# Swaps at the interface between an antibody Fv and a MerR family regulator

## The starting design and how it sat

The starting design was an antibody Fv directed at a MerR family transcriptional regulator from the Terrabacteria group, possibly a single domain of that protein.

Target sequence: MREERRDEPLFMISVVARICDMHPQSIRLYERLGLIRPRYISKRRFFSEADIERLRQIRRLTQEMGVNLAGVEIIFSLLDKIDQLQQELEDVKAEHRRATGAFLLPASPDE

Starting design: VH: EVQLVESGGGLVQPGGSLRLSCAASGYTESLYIMNWVRQAPGKGLEWMGWIGPDGDSIIYADSVKGRFTFSLDTSKSTAYLQMNSLRAEDTAVYYCARQEKFRYLGYWGQGTLVTVSS VL: DIQMTQSPSSLSASVGDRVTITCKASQNIILSLAWYQQKPGKAPKALIYSASIRVSGVPYRFSGSGSGTDFTLTISSLQPEDFATYYCQQGSSPPFTFGQGTKVEIK

Computed backbone of the complex, before any changes:
């Protein structure tokens, strides 16, 4: 089993700029706006795979869908809300299963 | 785990100077956008400004512009607040706080008290 | 500068009560609002960002709502550890500004 982490800071800005087809200055702007958070090691920016995916999302929203950066920020905050609601739903479902499972054990084998 | 620890507070006379430190630690040595916030005794919170992780993107609140200077030493994972020409109204607990995505302050130090008094 | 006005300045409540605190921005800040809890002698602790999103680890009884200029923090069932001062903060544009605070006290 490979234990690769999406959040591991592996890539320098020059590599990321090439991968995402972005100018490094645009990536720096997105950092200043809080749309992305690279890890700093010895004053150098390092990006994870999750960061690269976020940059691709920004590129799609701005280049392909014509969304301005204020709109991108709103969209990302709403995606965070959706993720939070989905996690809360999973927590409620898990709690229901534990309560129901402890009370309603599987019936005898049948069809 | 990200931790912020302020130090350097104390008693100082009006017109004096003081340098505060904010040492950051955690599983990354990164300093993200670091904010300074102060709170006068019995009062609310006052944002004083921020410094970006590269040390170049700095904004000061008008109340401290020209008297206070933010800086970074990334080799020590430490942000600094140099306070000059201190006034009685600068008496406060001073916090450093790391800015998170969507511009909220997710990690705060415990604060260091600065008292400006004759 | 964007001014943030909280209401009420203080309130008294009992354990189990539903508590509602409001925050009004002097300009449209869309969703760029955070809520903080501060206990005496302690640093503020972030509760809510982007008006309604709970910071990781914050109990479900804390919820935020609103957009534009009018925002609300709700504590659905007040607990003993919730007696504190609460602040809103706009993050739309520098200077970041805080509301004056709302002190929640034991009735």
């Amino acid at each position: 089993m490979r234990e690769e982490r999406r959040d591991e800071p592996l890539f320098m800005i020059s590599v990321v700029a090439r991968i995402c087809d972005m100018h490094p200055q645009s990536i720096r702007l997105y950092e200043r706006l809080g749309l992305i958070r690279p890890r700093y090691i010895s004053k150098r920016r390092f990006f994870s795979e999750a960061d690269i995916e976020r940059l691709r999302q920004i590129r799609r929203l701005t280049q392909e869908m014509g969304v301005n950066l204020a709109g991108v920020e709103i969209i990302f905050s709403l995606l965070d809300k959706i993720d939070q609601l989905q996690q809360e739903l999973e927590d409620v479902k898990a709690e229901h299963r534990r309560a129901t499972g402890a009370f309603l054990l599987p019936a005898s084998p049948d069809e | 785990e990200v931790q912020l620890v302020e130090s350097g507070g104390g008693l100082v006379q009006p017109g004096g100077s003081l340098r505060l430190s904010c040492a950051a630690s955690g599983y990354t040595e990164s300093l993200y956008i670091m904010n300074w916030v102060r709170q006068a005794p019995g009062k609310g919170l006052e944002w004083m400004g921020w410094i970006g992780p590269d040390g170049d993107s700095i904004i000061y609140a008008d109340s401290v512009k020209g008297r206070f200077t933010f800086s970074l030493d990334t080799s020590k994972s430490t942000a600094y607040l140099q306070m000059n020409s201190l006034r009685a109204e600068d008496t406060a607990v001073y916090y450093c706080a790391r800015q998170e995505k969507f511009r909220y302050l997710g990690y705060w130090g415990q604060g260091t008290l600065v008292t400006v008094s004759s | 500068d964007i001014q943030m006005t909280q209401s009420p300045s203080s309130l008294s409540a009992s354990v189990g009560d539903r508590v509602t605190i409001t925050c009004k921005a002097s300009q449209n800040i869309i969703l760029s609002l955070a809520w903080y809890q501060q206990k005496p002698g302690k640093a503020p602790k972030a509760l809510i960002y982007s008006a309604s999103i709970r910071v990781s680890g914050v109990p479900y009884r804390f919820s935020g709502s609103g957009s534009g200029t009018d925002f609300t923090l709700t504590i659905s069932s007040l607990q003993p550890e919730d007696f504190a001062t609460y602040y809103c903060q706009q993050g739309s544009s520098p200077p970041f500004t805080f509301g004056q605070g709302t002190k929640v006290e034991i009735k």

All structures and outcomes here were computed predictions, untested by experiment. Residues are numbered sequentially along each chain, not by an antibody convention.

The heavy-chain CDR-H1 and CDR-H2 loops lay against a basic stretch of target loop and strand. Heavy-chain Tyr32 rested on target Arg37, Pro53 touched target Tyr40, and Asp54 formed a salt bridge with target Arg45. From CDR-H3, Glu100 paired with target Arg37, while Phe102 and Arg103 reached a target helix carrying Glu73, Phe76, Ser77 and Asp80. Light-chain residues followed this helical surface from target Ile74 to Asp91.

## Trial 1: heavy-chain G52F

Given heavy-chain G52F, the binder was predicted to bind the target far better. Glycine had made no steady contact, whereas the phenylalanine lay against target Glu31 and Arg32. Heavy-chain Tyr32 also gained contacts with target Glu31 and Tyr40. Long charged side chains have hydrocarbon stems, and the ring probably filled a gap beside them. This design became the running best.

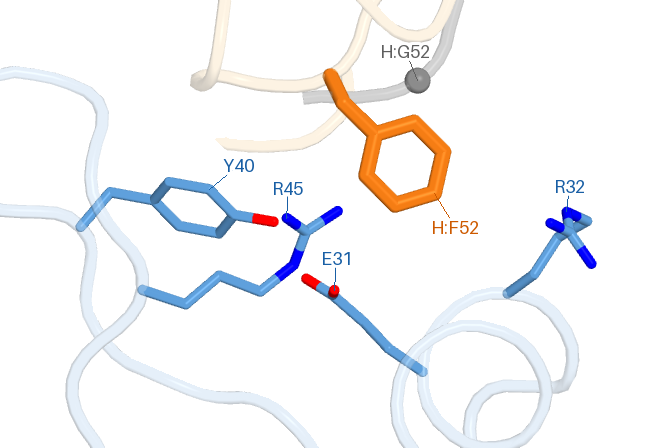
Heavy-chain G52F, with the old residue in gray, the new in orange, and target Glu31, Arg32, Tyr40 and Arg45 in blue. Only one of the repeated predictions is pictured each time, with dashes for its possible hydrogen bonds; the text counts only contacts that most of the models share.

## Trial 2: heavy-chain P53D

When heavy-chain P53D was introduced, predicted binding weakened sharply. Like proline, the aspartate touched target Tyr40, and it added a hydrogen bond there. It also paired with target Arg45, but heavy-chain Asp54 lost that partner, and the new charge sat near target Glu31. Repulsion and the loss of proline's rigidity may both have mattered. Proline stayed.

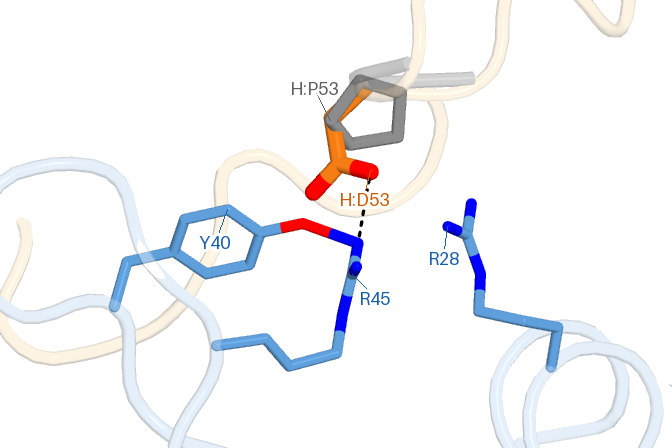
Heavy-chain P53D near target Arg28, Tyr40 and Arg45, with the old binder overlaid on the new pose.

## Trial 3: heavy-chain E29Q

Per the model, heavy-chain E29Q probably impaired recognition of the target severely. In the running best, this CDR-H1 glutamate formed salt bridges with target Arg37 and Arg39. Glutamine, similar in size but neutral, held no lasting contact, suggesting that charge mattered beside this basic patch. Glutamate was retained.

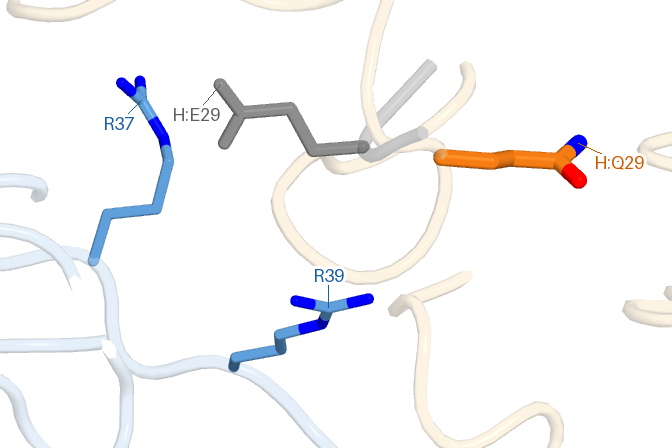
Heavy-chain E29Q with target Arg37 and Arg39.

## Trial 4: heavy-chain F102M + light-chain I53K

With heavy-chain F102M + light-chain I53K, the binder was expected to bind far worse. The phenylalanine had covered target Glu73, Phe76 and Ser77, and the isoleucine target Ser77, Asp80 and Lys81. The variant could not be placed reliably, so no new contacts explained the loss or singled out either swap. Both were dropped.

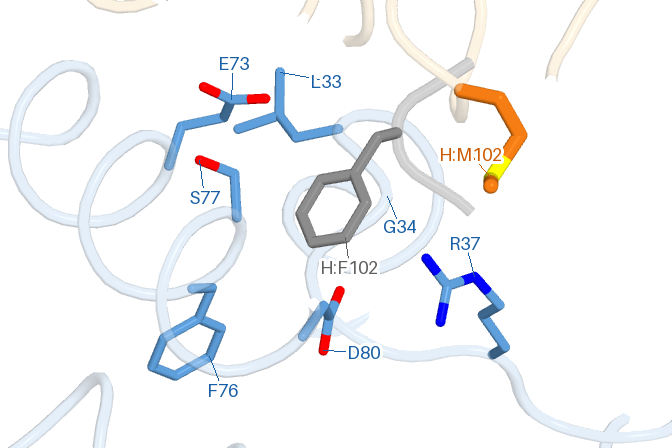
Heavy-chain F102M with target Leu33, Gly34, Arg37, Glu73, Phe76, Ser77 and Asp80.

## Trial 5: heavy-chain F102Y

After heavy-chain F102Y was introduced, modelled binding stayed about the same. Tyrosine preserved the ring's packing and added hydrogen bonds to target Arg54, Asp80 and the Gly34 backbone. Light-chain Tyr49 lost its own hydrogen bond to target Asp80, perhaps offsetting the gains. The running best kept phenylalanine.

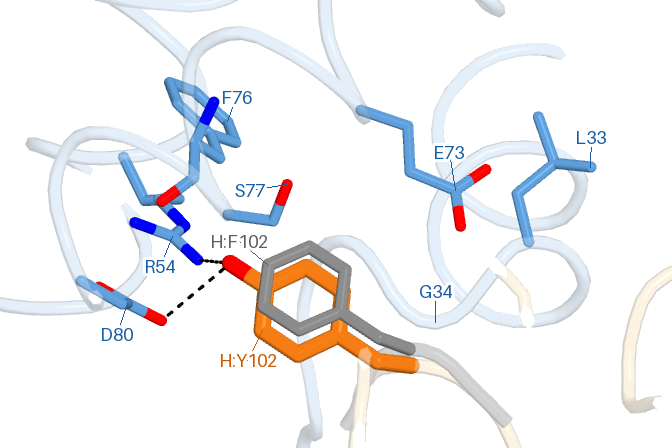
Heavy-chain F102Y with target Leu33, Gly34, Arg54, Glu73, Phe76, Ser77 and Asp80.

## Trial 6: heavy-chain S57D

According to the model, heavy-chain S57D probably enhanced recognition. This CDR-H2 serine had lacked a stable partner, while aspartate formed a salt bridge with target Arg32. Heavy-chain Asp54 also settled against target Tyr40. The added acid appeared to complement a basic surface without displacing an existing salt bridge, and the swap joined the running best.

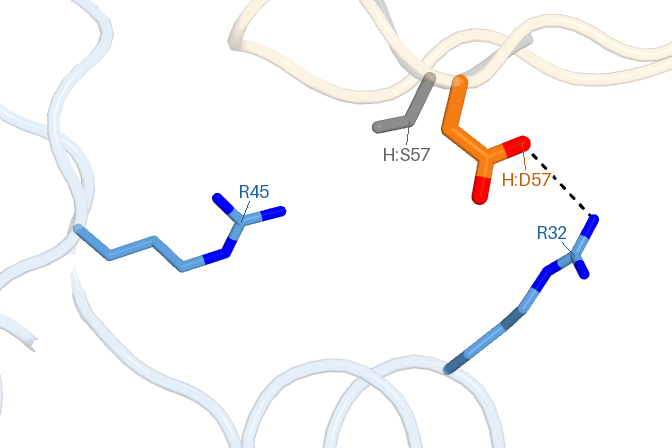
Heavy-chain S57D with target Arg32 and Arg45.

## Trial 7: heavy-chain P53W + R103K

Given heavy-chain P53W + R103K, the binder was predicted to bind much less well. Tryptophan kept proline's contact with target Tyr40 and reached Arg45. Lysine preserved the salt bridge to target Glu73 but lost arginine's packing on target Leu33 and its hydrogen bond to that backbone. Either the added bulk or the missing guanidinium group could have been responsible. Neither swap was kept.

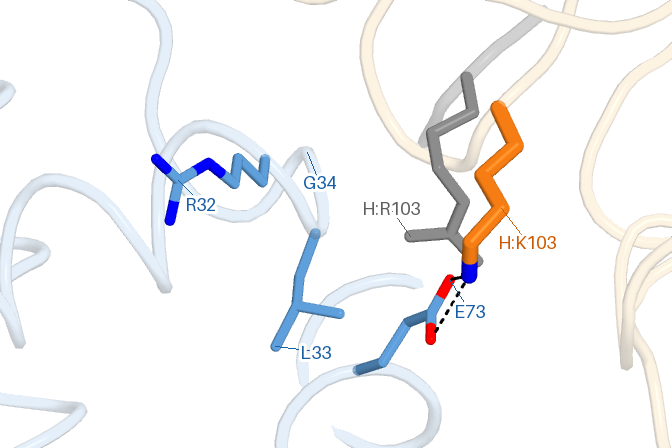
Heavy-chain R103K with target Arg32, Leu33, Gly34 and Glu73.

## Trial 8: heavy-chain L31M + light-chain I53P

When heavy-chain L31M + light-chain I53P were introduced, predicted binding improved. Leucine had made no steady contact, whereas the methionine's backbone hydrogen-bonded to that of target Tyr40. Proline touched only target Lys81, giving up isoleucine's contacts with Ser77 and Asp80. Target Asp80 gained packing from light-chain Tyr49 and lost its salt bridge with heavy-chain Lys101. Neither swap could be credited alone, and both entered the running best.

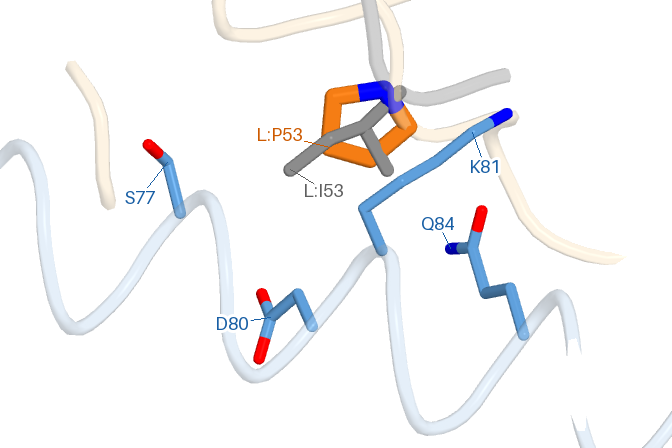
Light-chain I53P with target Ser77, Asp80, Lys81 and Gln84.

## Trial 9: light-chain R54Q

Per the model, light-chain R54Q probably impaired recognition. Glutamine kept the backbone hydrogen bond to target Gln84 and removed a positive charge near target Lys81, but gave up the salt bridge to target Glu88. That attraction seemed to outweigh the repulsion, and arginine stayed.

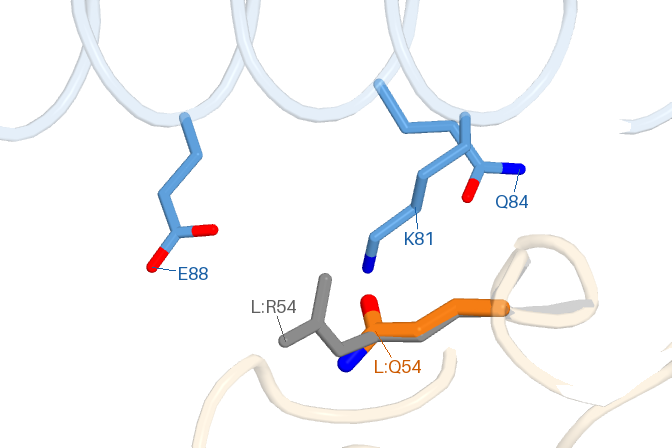
Light-chain R54Q with target Lys81, Gln84 and Glu88.

## Trial 10: heavy-chain F52Y

With heavy-chain F52Y, the binder was expected to bind about as well as before. Tyrosine still lay against target Glu31, although the contact with target Arg32 lapsed. A similar ring apparently sufficed, with no evident benefit from the hydroxyl. Phenylalanine remained.

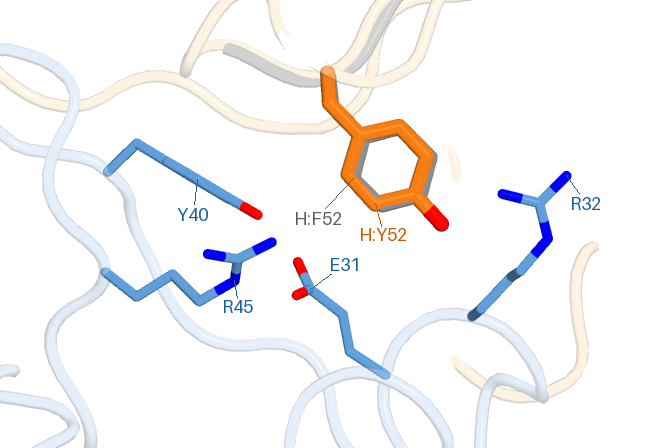
Heavy-chain F52Y with target Glu31, Arg32, Tyr40 and Arg45.

## Trial 11: heavy-chain M31I

Once heavy-chain M31I was introduced, computed binding was essentially unchanged. Isoleucine lost the backbone hydrogen bond with target Tyr40 and found no regular partner, which suggested that this bond was dispensable. The running best kept methionine.

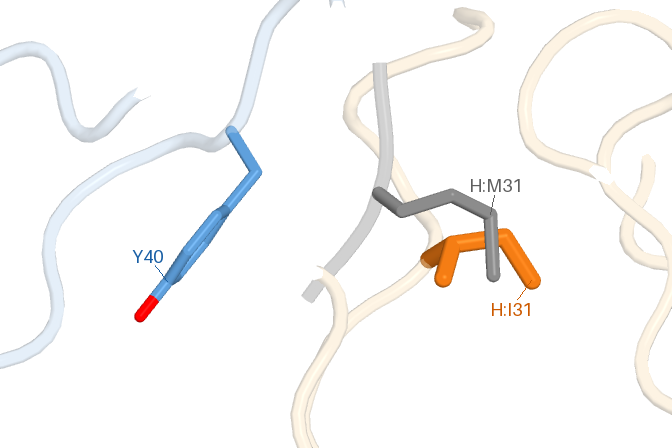
Heavy-chain M31I with target Tyr40.

## Trial 12: heavy-chain Y32E + F102D

In the model, heavy-chain Y32E + F102D probably impaired recognition greatly. Tyrosine had lain along target Arg37, Pro38 and Arg39, hydrogen-bonding to the last, while glutamate only grazed Arg37. Aspartate lost phenylalanine's packing on the target helix and put negative charge near target Asp80, from which light-chain Tyr49 disengaged. Losing either ring could have been costly, and both swaps were discarded.

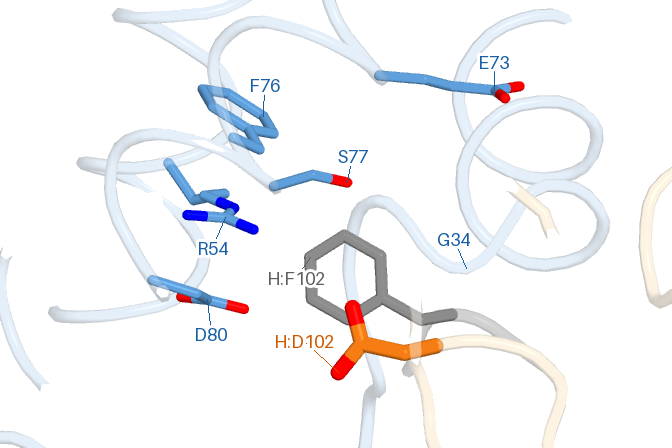
Heavy-chain F102D with target Gly34, Arg54, Glu73, Phe76, Ser77 and Asp80.

## Trial 13: heavy-chain D54F

Given heavy-chain D54F, the binder was predicted to bind far worse. Phenylalanine kept the contact with target Tyr40 and spread across Lys43, Arg44 and Arg45, but the salt bridge to target Arg45 was gone. On such a basic patch, broader packing apparently could not replace a complementary charge. Aspartate stayed.

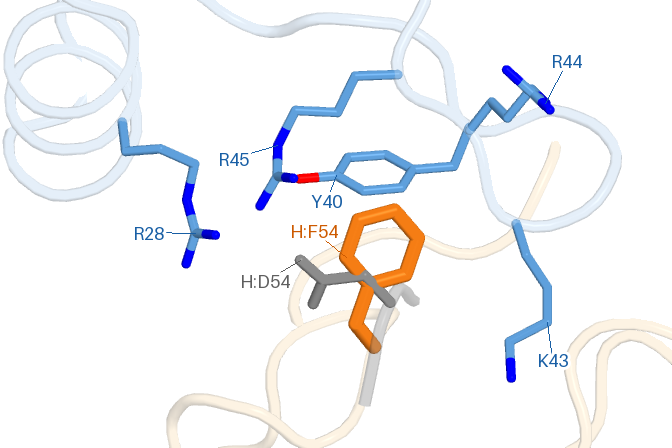
Heavy-chain D54F with target Arg28, Tyr40, Lys43, Arg44 and Arg45.

## Trial 14: heavy-chain Y32R

When heavy-chain Y32R was introduced, modelled binding fell steeply. Instead of following target Arg37 to Arg39 as tyrosine had, arginine touched target Gly34 and brought its charge near Arg37. The binder shifted, parting heavy-chain Phe52 from target Glu31, and heavy-chain Pro53 and Asp54 from target Tyr40. Lost packing and repulsion in one loop probably unsettled its neighbor. Tyrosine was retained.

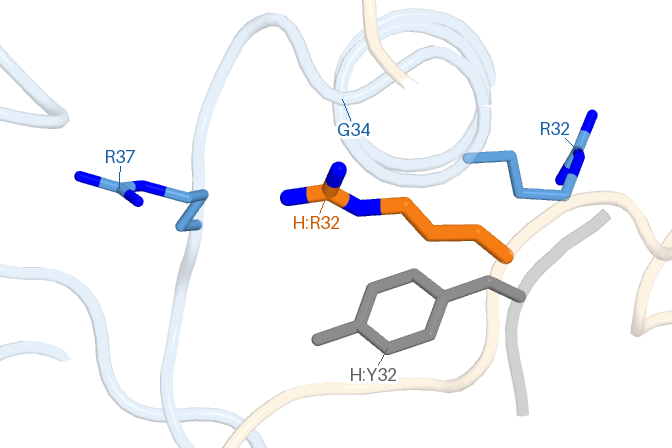
Heavy-chain Y32R near target Arg32, Gly34 and Arg37, with the old binder overlaid on the new pose.

## Trial 15: heavy-chain D54I + light-chain L31I

Per the model, heavy-chain D54I + light-chain L31I probably impaired recognition severely. The heavy-chain isoleucine still touched target Tyr40 but could not pair with Arg45, and heavy-chain Glu100 lost its salt bridge to target Arg37. The light-chain isoleucine kept the contact with target Ile74 and added Leu78. The result fit a need for the acid, as with D54F, although neither swap was isolated. Both were dropped.

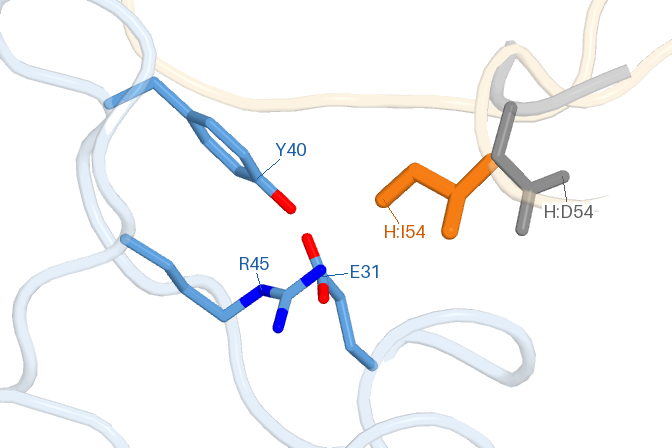
Heavy-chain D54I near target Glu31, Tyr40 and Arg45, with the old binder overlaid on the new pose.

## Trial 16: heavy-chain F52W + light-chain P53L

With heavy-chain F52W + light-chain P53L, the binder was expected to bind worse. Tryptophan touched target Glu31 and Arg32, as phenylalanine had. Leucine extended proline's contact with target Lys81 to Asp80 and Gln84, while light-chain Tyr49 lost its hold on target Asp80. Leucine may have crowded that tyrosine, but a cost from tryptophan could not be excluded. The running best stood.

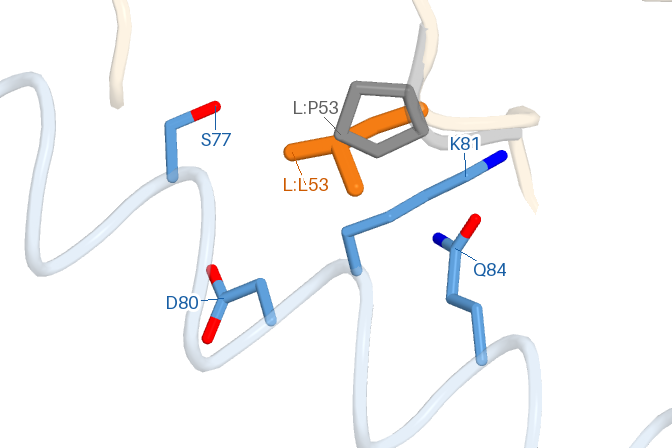
Light-chain P53L with target Ser77, Asp80, Lys81 and Gln84.

## Trial 17: heavy-chain F52N

After heavy-chain F52N was introduced, predicted binding weakened. The smaller, polar asparagine left target Glu31 and Arg32 and merely brushed Tyr40 and Arg45. This supported the idea that a ring filled useful space here, and phenylalanine stayed.

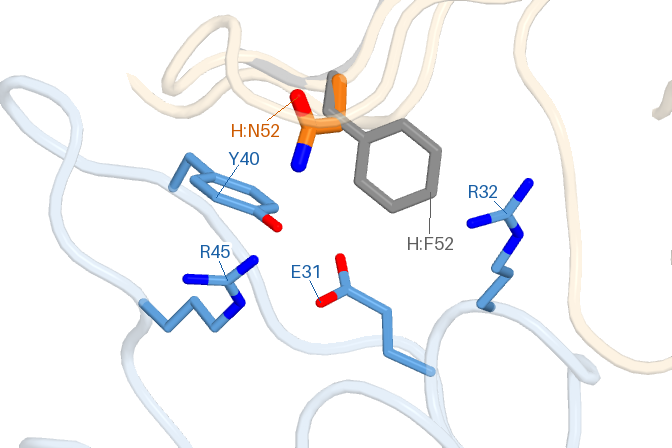
Heavy-chain F52N with target Glu31, Arg32, Tyr40 and Arg45.

## Trial 18: light-chain S52R

According to the model, light-chain S52R probably left recognition intact. Arginine, like serine, touched target Lys81 and made a backbone hydrogen bond to it, although light-chain Tyr49 lost its packing against target Asp80. A contact made through the backbone may depend little on the side chain. Serine was kept.

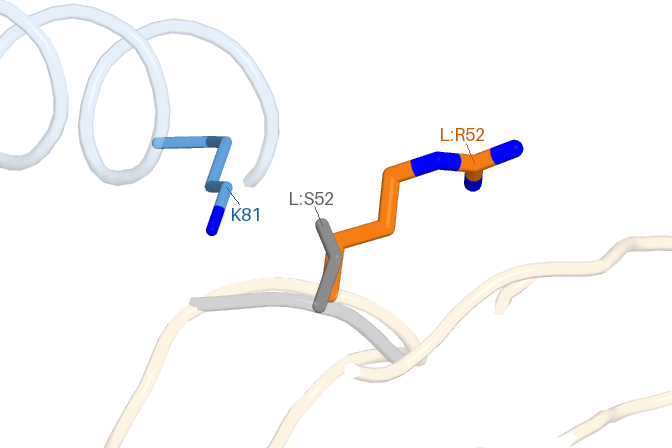
Light-chain S52R with target Lys81.

## The overall best design

The best design was the one reached in trial 8, carrying heavy-chain L31M + G52F + S57D and light-chain I53P. It was predicted to bind far better than the starting design, and its interface was modelled with confidence.

Final design: VH: EVQLVESGGGLVQPGGSLRLSCAASGYTESMYIMNWVRQAPGKGLEWMGWIFPDGDDIIYADSVKGRFTFSLDTSKSTAYLQMNSLRAEDTAVYYCARQEKFRYLGYWGQGTLVTVSS VL: DIQMTQSPSSLSASVGDRVTITCKASQNIILSLAWYQQKPGKAPKALIYSASPRVSGVPYRFSGSGSGTDFTLTISSLQPEDFATYYCQQGSSPPFTFGQGTKVEIK

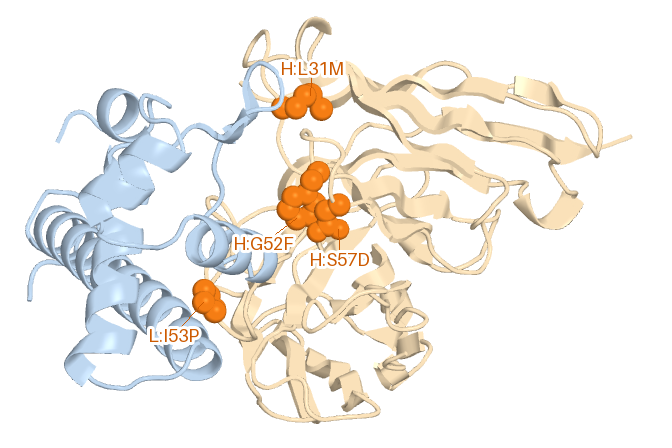
The whole final complex, with the target in pale blue, the binder in pale orange, and side chains that differ from the start as orange spheres.

## What this target wanted from a binder

On the target's basic surface, the predictions favored well-placed acids: heavy-chain Asp54 against target Arg45 and heavy-chain Asp57 against target Arg32. They also favored heavy-chain Glu29, although its salt bridges were not among the final design's steady contacts. Between these charges they preferred rings, with heavy-chain Tyr32 along target Arg37 to Arg39, phenylalanine or tyrosine at heavy-chain position 52 beside target Glu31, and heavy-chain Pro53 on target Tyr40.

Along the helical surface, the predictions favored phenylalanine or tyrosine at heavy-chain position 102 and light-chain Arg54 opposite target Glu88. Heavy-chain Arg103 and light-chain Pro53 were supported only by paired swaps. Heavy-chain position 31 and light-chain position 52 each tolerated an alternative.

The changes to avoid were removing the favored charges, replacing interface rings with charged or small polar residues, and placing a new charge beside a like one. Extra contacts did not reliably improve predicted binding, especially when they came at the cost of an existing salt bridge.